# Substitutions in a minibinder against a Pseudomonas AraC family regulator

The target is an AraC family transcriptional regulator from Pseudomonas, possibly a single domain of it.

Target sequence: MSQDYYFLLMPGFSIMGFVSAVEPLRVANRFGGELYRWHVLSMDGGAVIASNGMSVNADAALESLKKGTTLWVVAGFEPLQFCTPALEHWLRRLDHEGVILGGIDTGSFVLAQAGLL

Starting binder sequence: GYILFVMKEKDPDSPPIGVQPEEGVTYKDVLADADYFIEKYKNRPGLSRFLKKLKRWLLRMIAEE

The two are predicted to dock like this:
Amino acid sequence: MSQDYYFLLMPGFSIMGFVSAVEPLRVANRFGGELYRWHVLSMDGGAVIASNGMSVNADAALESLKKGTTLWVVAGFEPLQFCTPALEHWLRRLDHEGVILGGIDTGSFVLAQAGLL
Amino acid sequence: GYILFVMKEKDPDSPPIGVQPEEGVTYKDVLADADYFIEKYKNRPGLSRFLKKLKRWLLRMIAEE
Repeated sequence: MSQDYYFLLMPGFSIMGFVSAVEPLRVANRFGGELYRWHVLSMDGGAVIASNGMSVNADAALESLKKGTTLWVVAGFEPLQFCTPALEHWLRRLDHEGVILGGIDTGSFVLAQAGLL
Repeated sequence: GYILFVMKEKDPDSPPIGVQPEEGVTYKDVLADADYFIEKYKNRPGLSRFLKKLKRWLLRMIAEE
């Protein structure tokens, strides 16, 4: 059964941080079949501009996730600039519902701000 | 540079996931950044607590080298 990974890309996120997490999943699938699936989220469901100016499309906005899935919050410079009460509530709800949470680069600061680290 | 990875662990004794350093980067380099962010975010209690935990973990890793 494939594992689902979700990546929330915050405005200004580290593209190196994002690809350092996603590319090993892609490589593993090349050798092991469909072991992993990954999905990109953004706060409004639209494209997100990384700190280096590159744009990455998202698959959805903030949505409910199944228990046991993993969500990585990916951020960059000034990670708290776009932290809203709505984002913090969403993250706390996911934690309560059994989603596994992690932060990449300054994404851990977003989780800590929400009281989750 | 380096890339920091941190997971929320259900076991309070579990360490942070870790650091993915580039060649030449050491835990002492990451520690300097932690000190910088502790001062920058000293007025944000949740973040400050996390950063202090990160600093303690880094000091332990340095002592165990």

All structures and effects on binding described here are computed, and none has been tested by experiment.

## Round 1

With p.Arg44Asn, in the loop between the binder's helices, predicted affinity is higher. Arginine lies against target Leu80 and hydrogen-bonds to target Gln113, while the shorter, neutral asparagine keeps only the hydrogen bond. The contacts do not explain the gain. This variant becomes the working design.

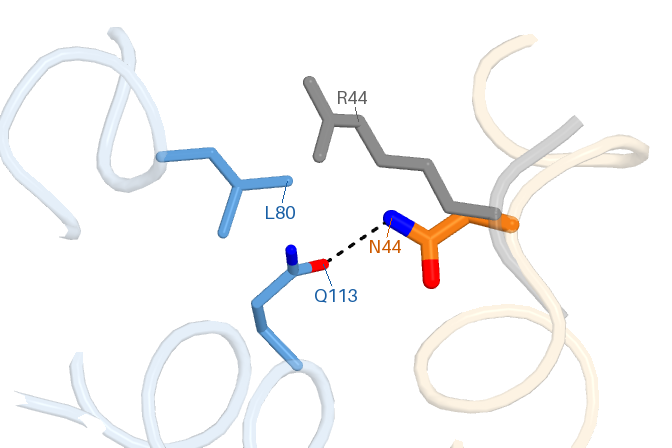
The p.Arg44Asn site with target Leu80 and Gln113, showing the old side chain in gray, the new one in orange and target residues in blue. In every panel, a dashed line is a polar contact in that particular model; some don't hold up in repeat predictions, and the text doesn't count them.

## Round 2

The substitution p.Lys40Glu, in the binder's first helix, leaves predicted binding essentially unchanged. Lysine forms a salt bridge with target Glu78, whereas glutamate finds no lasting partner. The bridge apparently contributes little, as is common for ion pairs exposed to water. Lys40 stays.

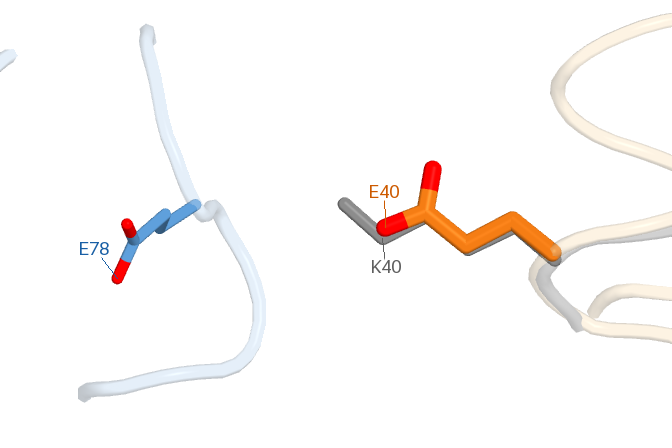
The p.Lys40Glu site with target Glu78.

## Round 3

Predicted binding is greatly reduced by p.Lys8Ser/p.Leu51Ala. Binder Lys8, just past the first strand, forms a salt bridge with target Asp95 and rests against target Leu101 and Leu116. Serine keeps only the Leu101 contact, including its backbone hydrogen bond. In the binder's second helix, Ala51 scarcely reaches target Phe109, which leucine covers. Either truncation could be responsible, and neither is kept.

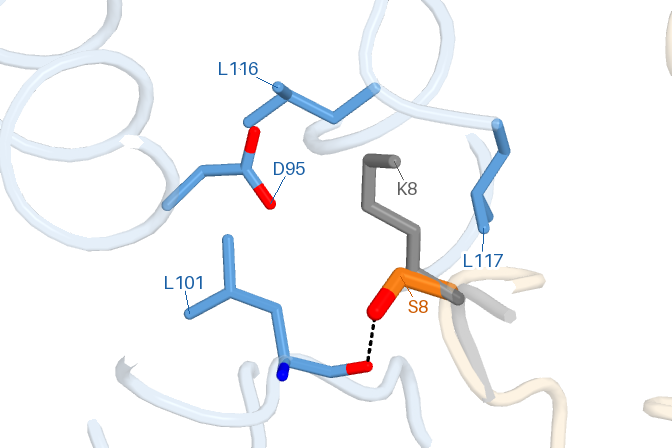
The p.Lys8Ser site with target Asp95, Leu101, Leu116 and Leu117.

## Round 4

The calculation strongly disfavors p.Leu4His/p.Phe5His/p.Asn44Thr. In the working design's first strand, Leu4 pairs its backbone with target Asp105 and Phe5 lies against target Trp72 and Ile104, while loop residue Asn44 bonds to target Gln113. The variant cannot be placed reliably on the target, so its contacts are unknown. Making the strand more polar is one plausible cause. The variant is dropped.

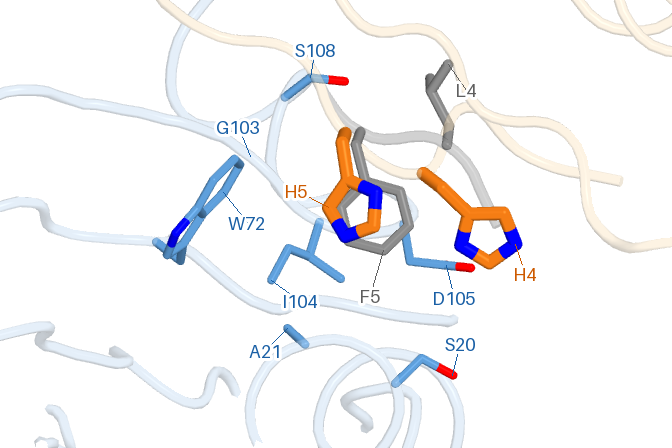
The p.Phe5His and p.Leu4His sites with target Ser20, Ala21, Trp72, Gly103, Ile104, Asp105 and Ser108.

## Round 5

For p.Asp35Asn/p.Arg60Gln, predicted binding is improved. These positions, in the binder's first and second helices respectively, make no persistent target contact before or after. Both swap a charge for a neutral amide, but the interface offers no explanation for the gain. Both enter the working design.

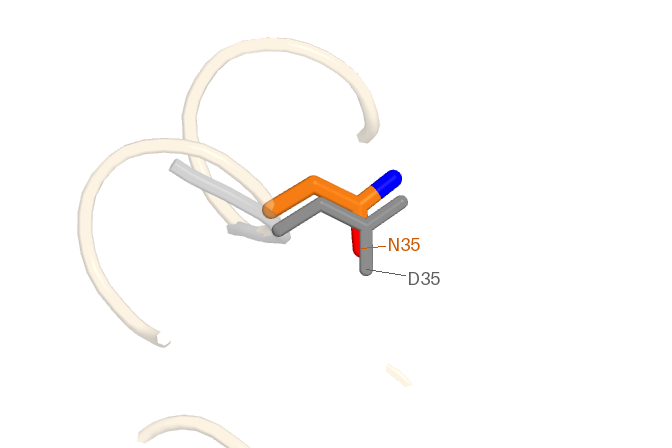
The p.Asp35Asn site, with no target residue near enough to draw.

## Round 6

Predicted affinity is much lower with p.Tyr2Lys/p.Asn44Ser. Binder residue 2, in the first strand, only grazes target Asp105 in either form, and Ser44 retains the loop's hydrogen bond to target Gln113. The losses lie elsewhere: binder Leu4 gives up a hydrogen bond to Asp105, and binder Leu47 leaves Gln113. This suggests an indirect shift in how the binder sits. The working design stands.

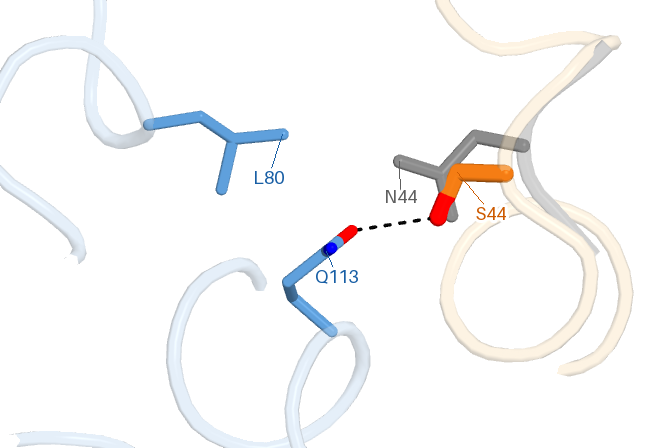
The p.Asn44Ser site with target Leu80 and Gln113.

## Round 7

On its own, p.Val6Ala in the binder's first strand reduces predicted binding. Alanine preserves the backbone hydrogen bond to target Gly103 but loses valine's contacts with target Ser108 and Leu117, and binder Phe5 slips off target Trp72. Backbone pairing alone seems insufficient here, with the branched side chain needed to fill the adjoining space. Val6 is retained.

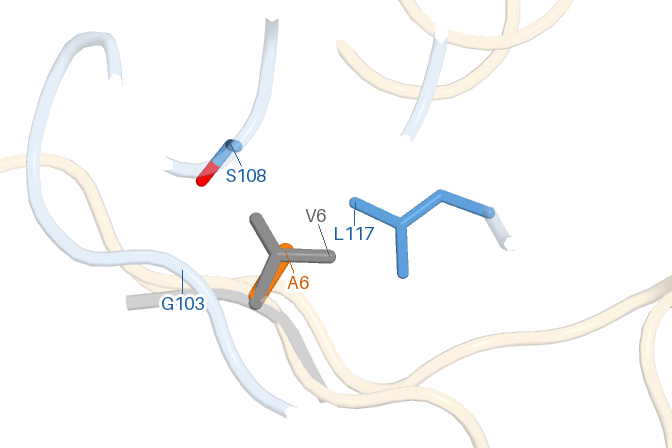
The p.Val6Ala site with target Gly103, Ser108 and Leu117.

## Round 8

Next door on the same strand, p.Phe5His is disfavored by the calculation. Histidine still meets target Trp72 but no longer reaches target Ile104, and its smaller, polar ring is probably a poorer match for this hydrophobic surface. The penalty is milder than in round 4, suggesting that the other substitutions there added to the damage. Phe5 remains.

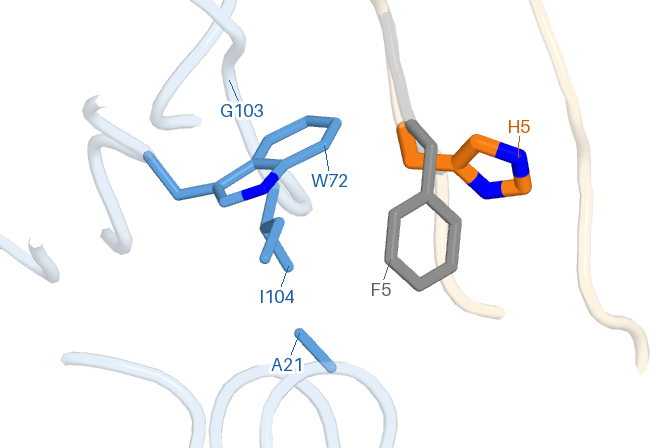
The p.Phe5His site with target Ala21, Trp72, Gly103 and Ile104.

## Round 9

The combination p.Gln20Ile/p.Phe37Asp/p.Gly46Lys gives higher predicted affinity. In the binder's second strand, Ile20 loses glutamine's faint contact with target Ser20. In the first helix, Asp37 touches target Phe109 as phenylalanine does. At the start of the second helix, Lys46 trades glycine's slight contact with target Ala112 for a position near the like-charged target Arg92.

These contacts do not account for the gain. Replacing a flexible glycine might steady the helix, but no substitution is isolated. All three are carried forward.

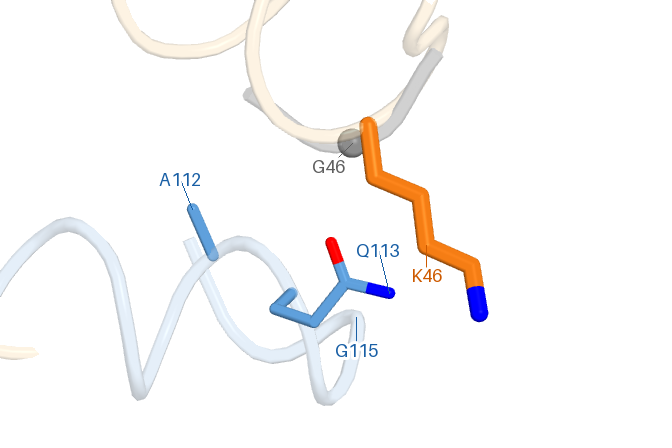
The p.Gly46Lys site with target Ala112, Gln113 and Gly115.

## Round 10

With p.Leu4Asn/p.Asp37Gln, predicted binding falls sharply. Binder Asn4 keeps the strand's backbone pairing with target Asp105 but loses an additional hydrogen bond to that residue. Binder Gln37 maintains the helix's contact with target Phe109, and Lys46 gains one with target Gln113. The visible loss points tentatively to position 4. Neither substitution is adopted.

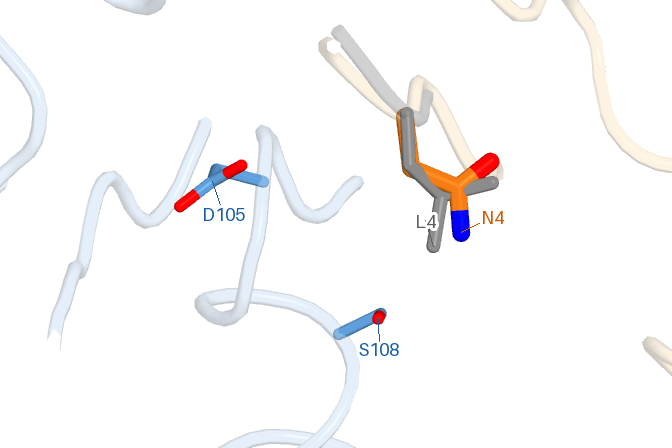
The p.Leu4Asn site with target Asp105 and Ser108.

## Round 11

The pair p.Leu4Pro/p.Leu51Ala is heavily disfavored by the calculation. Binder Pro4 presses against target Asp105 and retains backbone pairing, but the additional hydrogen bond disappears. Proline has no amide hydrogen to donate and generally suits strands poorly. Binder Ala51 still reaches target Phe109, though with less surface to offer.

New contacts from binder Ile3, Phe5 and Lys46, to target Asp105, Ala21 and Gln113 respectively, do not compensate, nor does the separation of Lys46 from target Arg92. The pair is discarded.

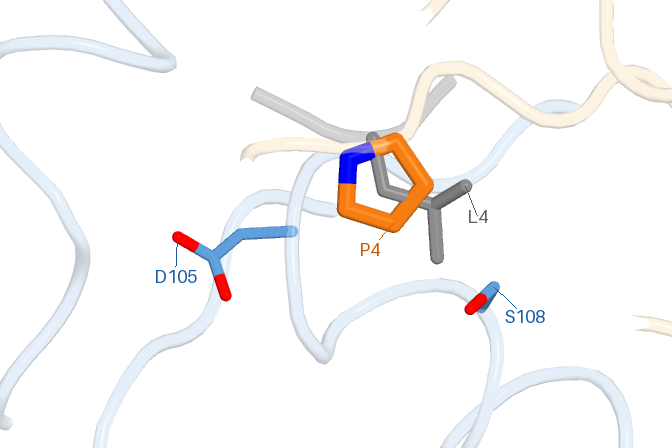
The p.Leu4Pro site with target Asp105 and Ser108.

## Round 12

Predicted affinity is lower for p.Tyr2Leu/p.Phe5Glu/p.Phe50Tyr. Binder residue 2 remains marginal to the interface. In the second helix, Tyr50 keeps phenylalanine's contacts with target Ser108, Phe109, Ala112 and Leu117 and adds a hydrogen bond to Ser108. Binder Pro21 and Lys46 also gain contacts.

However, binder Glu5 loses target Ile104, as histidine does, and Leu4 loses its additional bond to target Asp105. A charge on the strand's hydrophobic face may outweigh the gains. The variant is set aside.

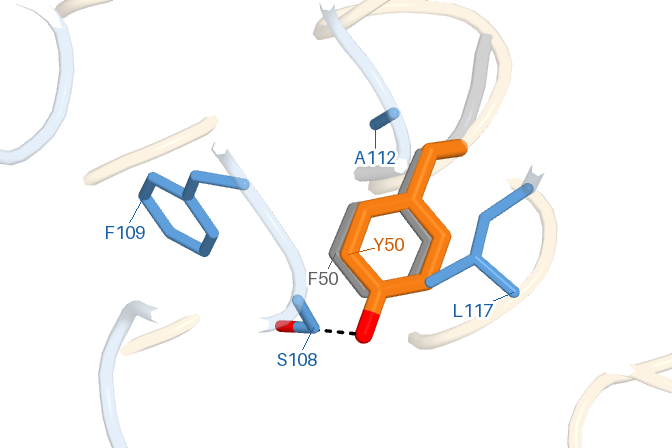
The p.Phe50Tyr site with target Ser108, Phe109, Ala112 and Leu117.

## Round 13

The calculation favors p.Pro16Ala/p.Asn44Tyr. Binder position 16, in the second strand, has no stable target contact in either form. In the loop, Tyr44 exchanges the hydrogen bond to target Gln113 for contact with target Leu80, a good partner for an aromatic ring. Binder Met7 also reaches target Ile100. Added hydrophobic contact may help, as may removing a strand proline. Both substitutions join the working design.

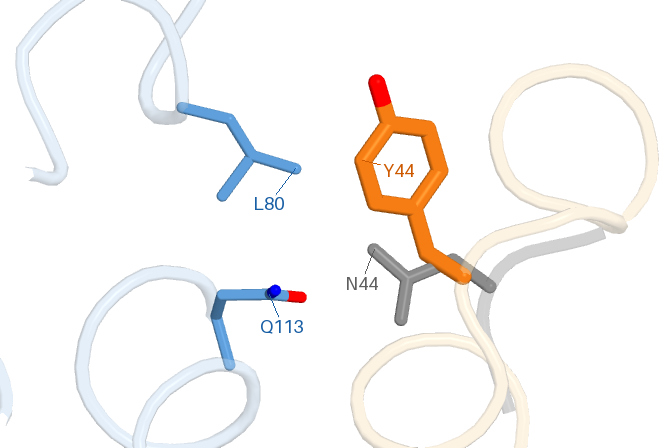
The p.Asn44Tyr site with target Leu80 and Gln113.

## Round 14

A large drop in predicted affinity follows p.Tyr2Phe/p.Leu4Pro/p.Met7Trp, all in the binder's first strand. Phe2 stays peripheral, and Pro4 again forfeits the additional bond to target Asp105. Flexible Met7 fits against target Trp72 and Ile100, whereas bulky tryptophan only brushes target Trp72, Leu101, Gly102 and Leu117. Binder Lys8 also loses its salt bridge to target Asp95. The strand appears to be poorly seated, and none of these substitutions is kept.

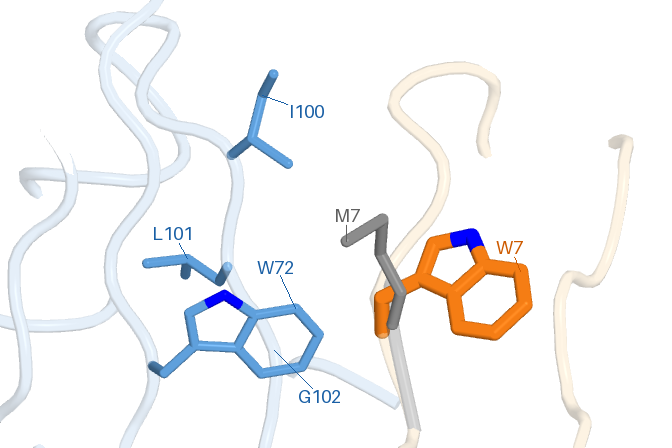
The p.Met7Trp site with target Trp72, Ile100, Leu101 and Gly102.

## Round 15

In the binder's helices, p.Lys40Ile/p.Leu47Phe/p.Phe50Leu reduces predicted binding. Ile40 abandons the salt bridge to target Glu78, which round 2 suggests is dispensable. Phe47 adds target Gln113 to leucine's contacts with target Leu80 and Phe109, while Leu50 keeps the same neighbors as phenylalanine.

Binder Lys46 gains a bond to the Gln113 backbone, but binder Asp37 and Tyr41 lose Phe109 and Leu80, respectively. Redistributing bulk may disturb the fit of the first helix. The working design is unchanged.

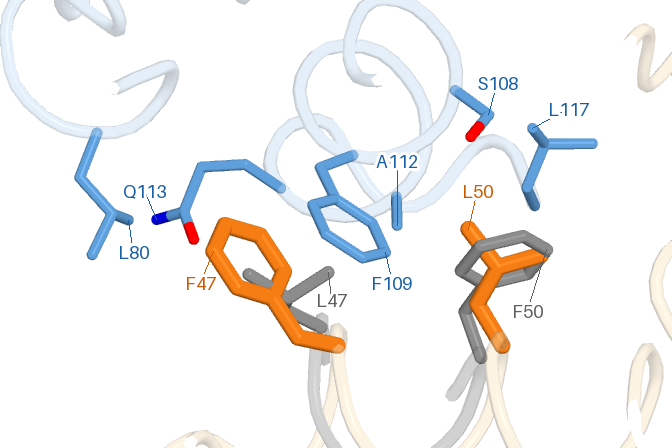
The p.Phe50Leu and p.Leu47Phe sites with target Leu80, Ser108, Phe109, Ala112, Gln113 and Leu117.

## Round 16

Restoring two starting residues with p.Ala16Pro/p.Lys46Gly makes predicted affinity much lower. Binder position 16 still has no lasting target contact. Gly46 escapes the like charge of target Arg92 but loses target Gln113 and only skims Ala112. Binder Leu4 loses its additional bond to target Asp105, and Met7 leaves target Ile100. Proline in a strand and glycine in a helix could each unsettle the fold. Ala16 and Lys46 stay.

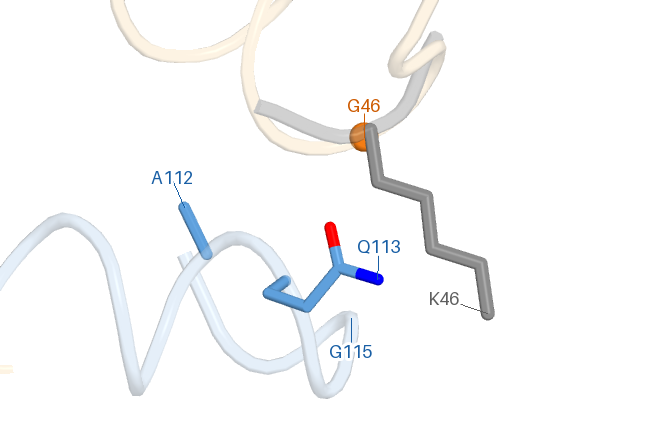
The p.Lys46Gly site with target Ala112, Gln113 and Gly115.

## The resulting design

The best design is that of round 13, which differs from the start by p.Pro16Ala/p.Gln20Ile/p.Asp35Asn/p.Phe37Asp/p.Arg44Tyr/p.Gly46Lys/p.Arg60Gln. Its predicted binding is greatly improved, and its interface is modeled with confidence.

Final binder sequence: GYILFVMKEKDPDSPAIGVIPEEGVTYKDVLADANYDIEKYKNYPKLSRFLKKLKRWLLQMIAEE

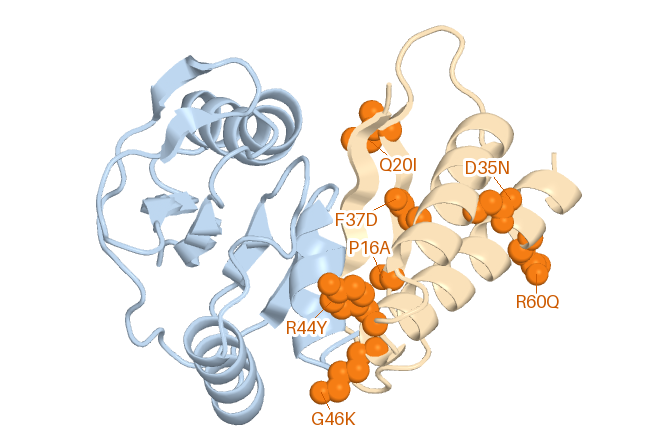
The whole final complex, with the target in pale blue, the binder in pale orange and side chains that differ from the start as orange spheres.

## What the predictions favor

The predictions favor a binder strand whose backbone at positions 4, 6 and 8 pairs with target Asp105, Gly103 and Leu101. Its side chains should be largely hydrophobic, and single substitutions support Phe5 against target Trp72 and Ile104, and Val6 against target Ser108 and Leu117. Combined substitutions suggest keeping Leu4, a flexible Met7 and a long, positive Lys8 that reaches target Asp95. Binder Ile3 covers target Met16 and Gly17 but is never varied.

The other main surface surrounds target Leu80 and Phe109, met by the aromatic and aliphatic binder residues Tyr41, Tyr44, Leu47, Phe50 and Leu51. Position 37 accommodates aspartate, and the Lys40 salt bridge appears optional. Ala16 and Lys46 are favored together over proline and glycine, even with target Arg92 close to the lysine.

The calculations argue against polar residues at binder position 5 and truncation at 6. Less directly, they disfavor proline or polar residues at 4, tryptophan at 7, truncation at 8 or 51, and exchanging the side chains at 47 and 50.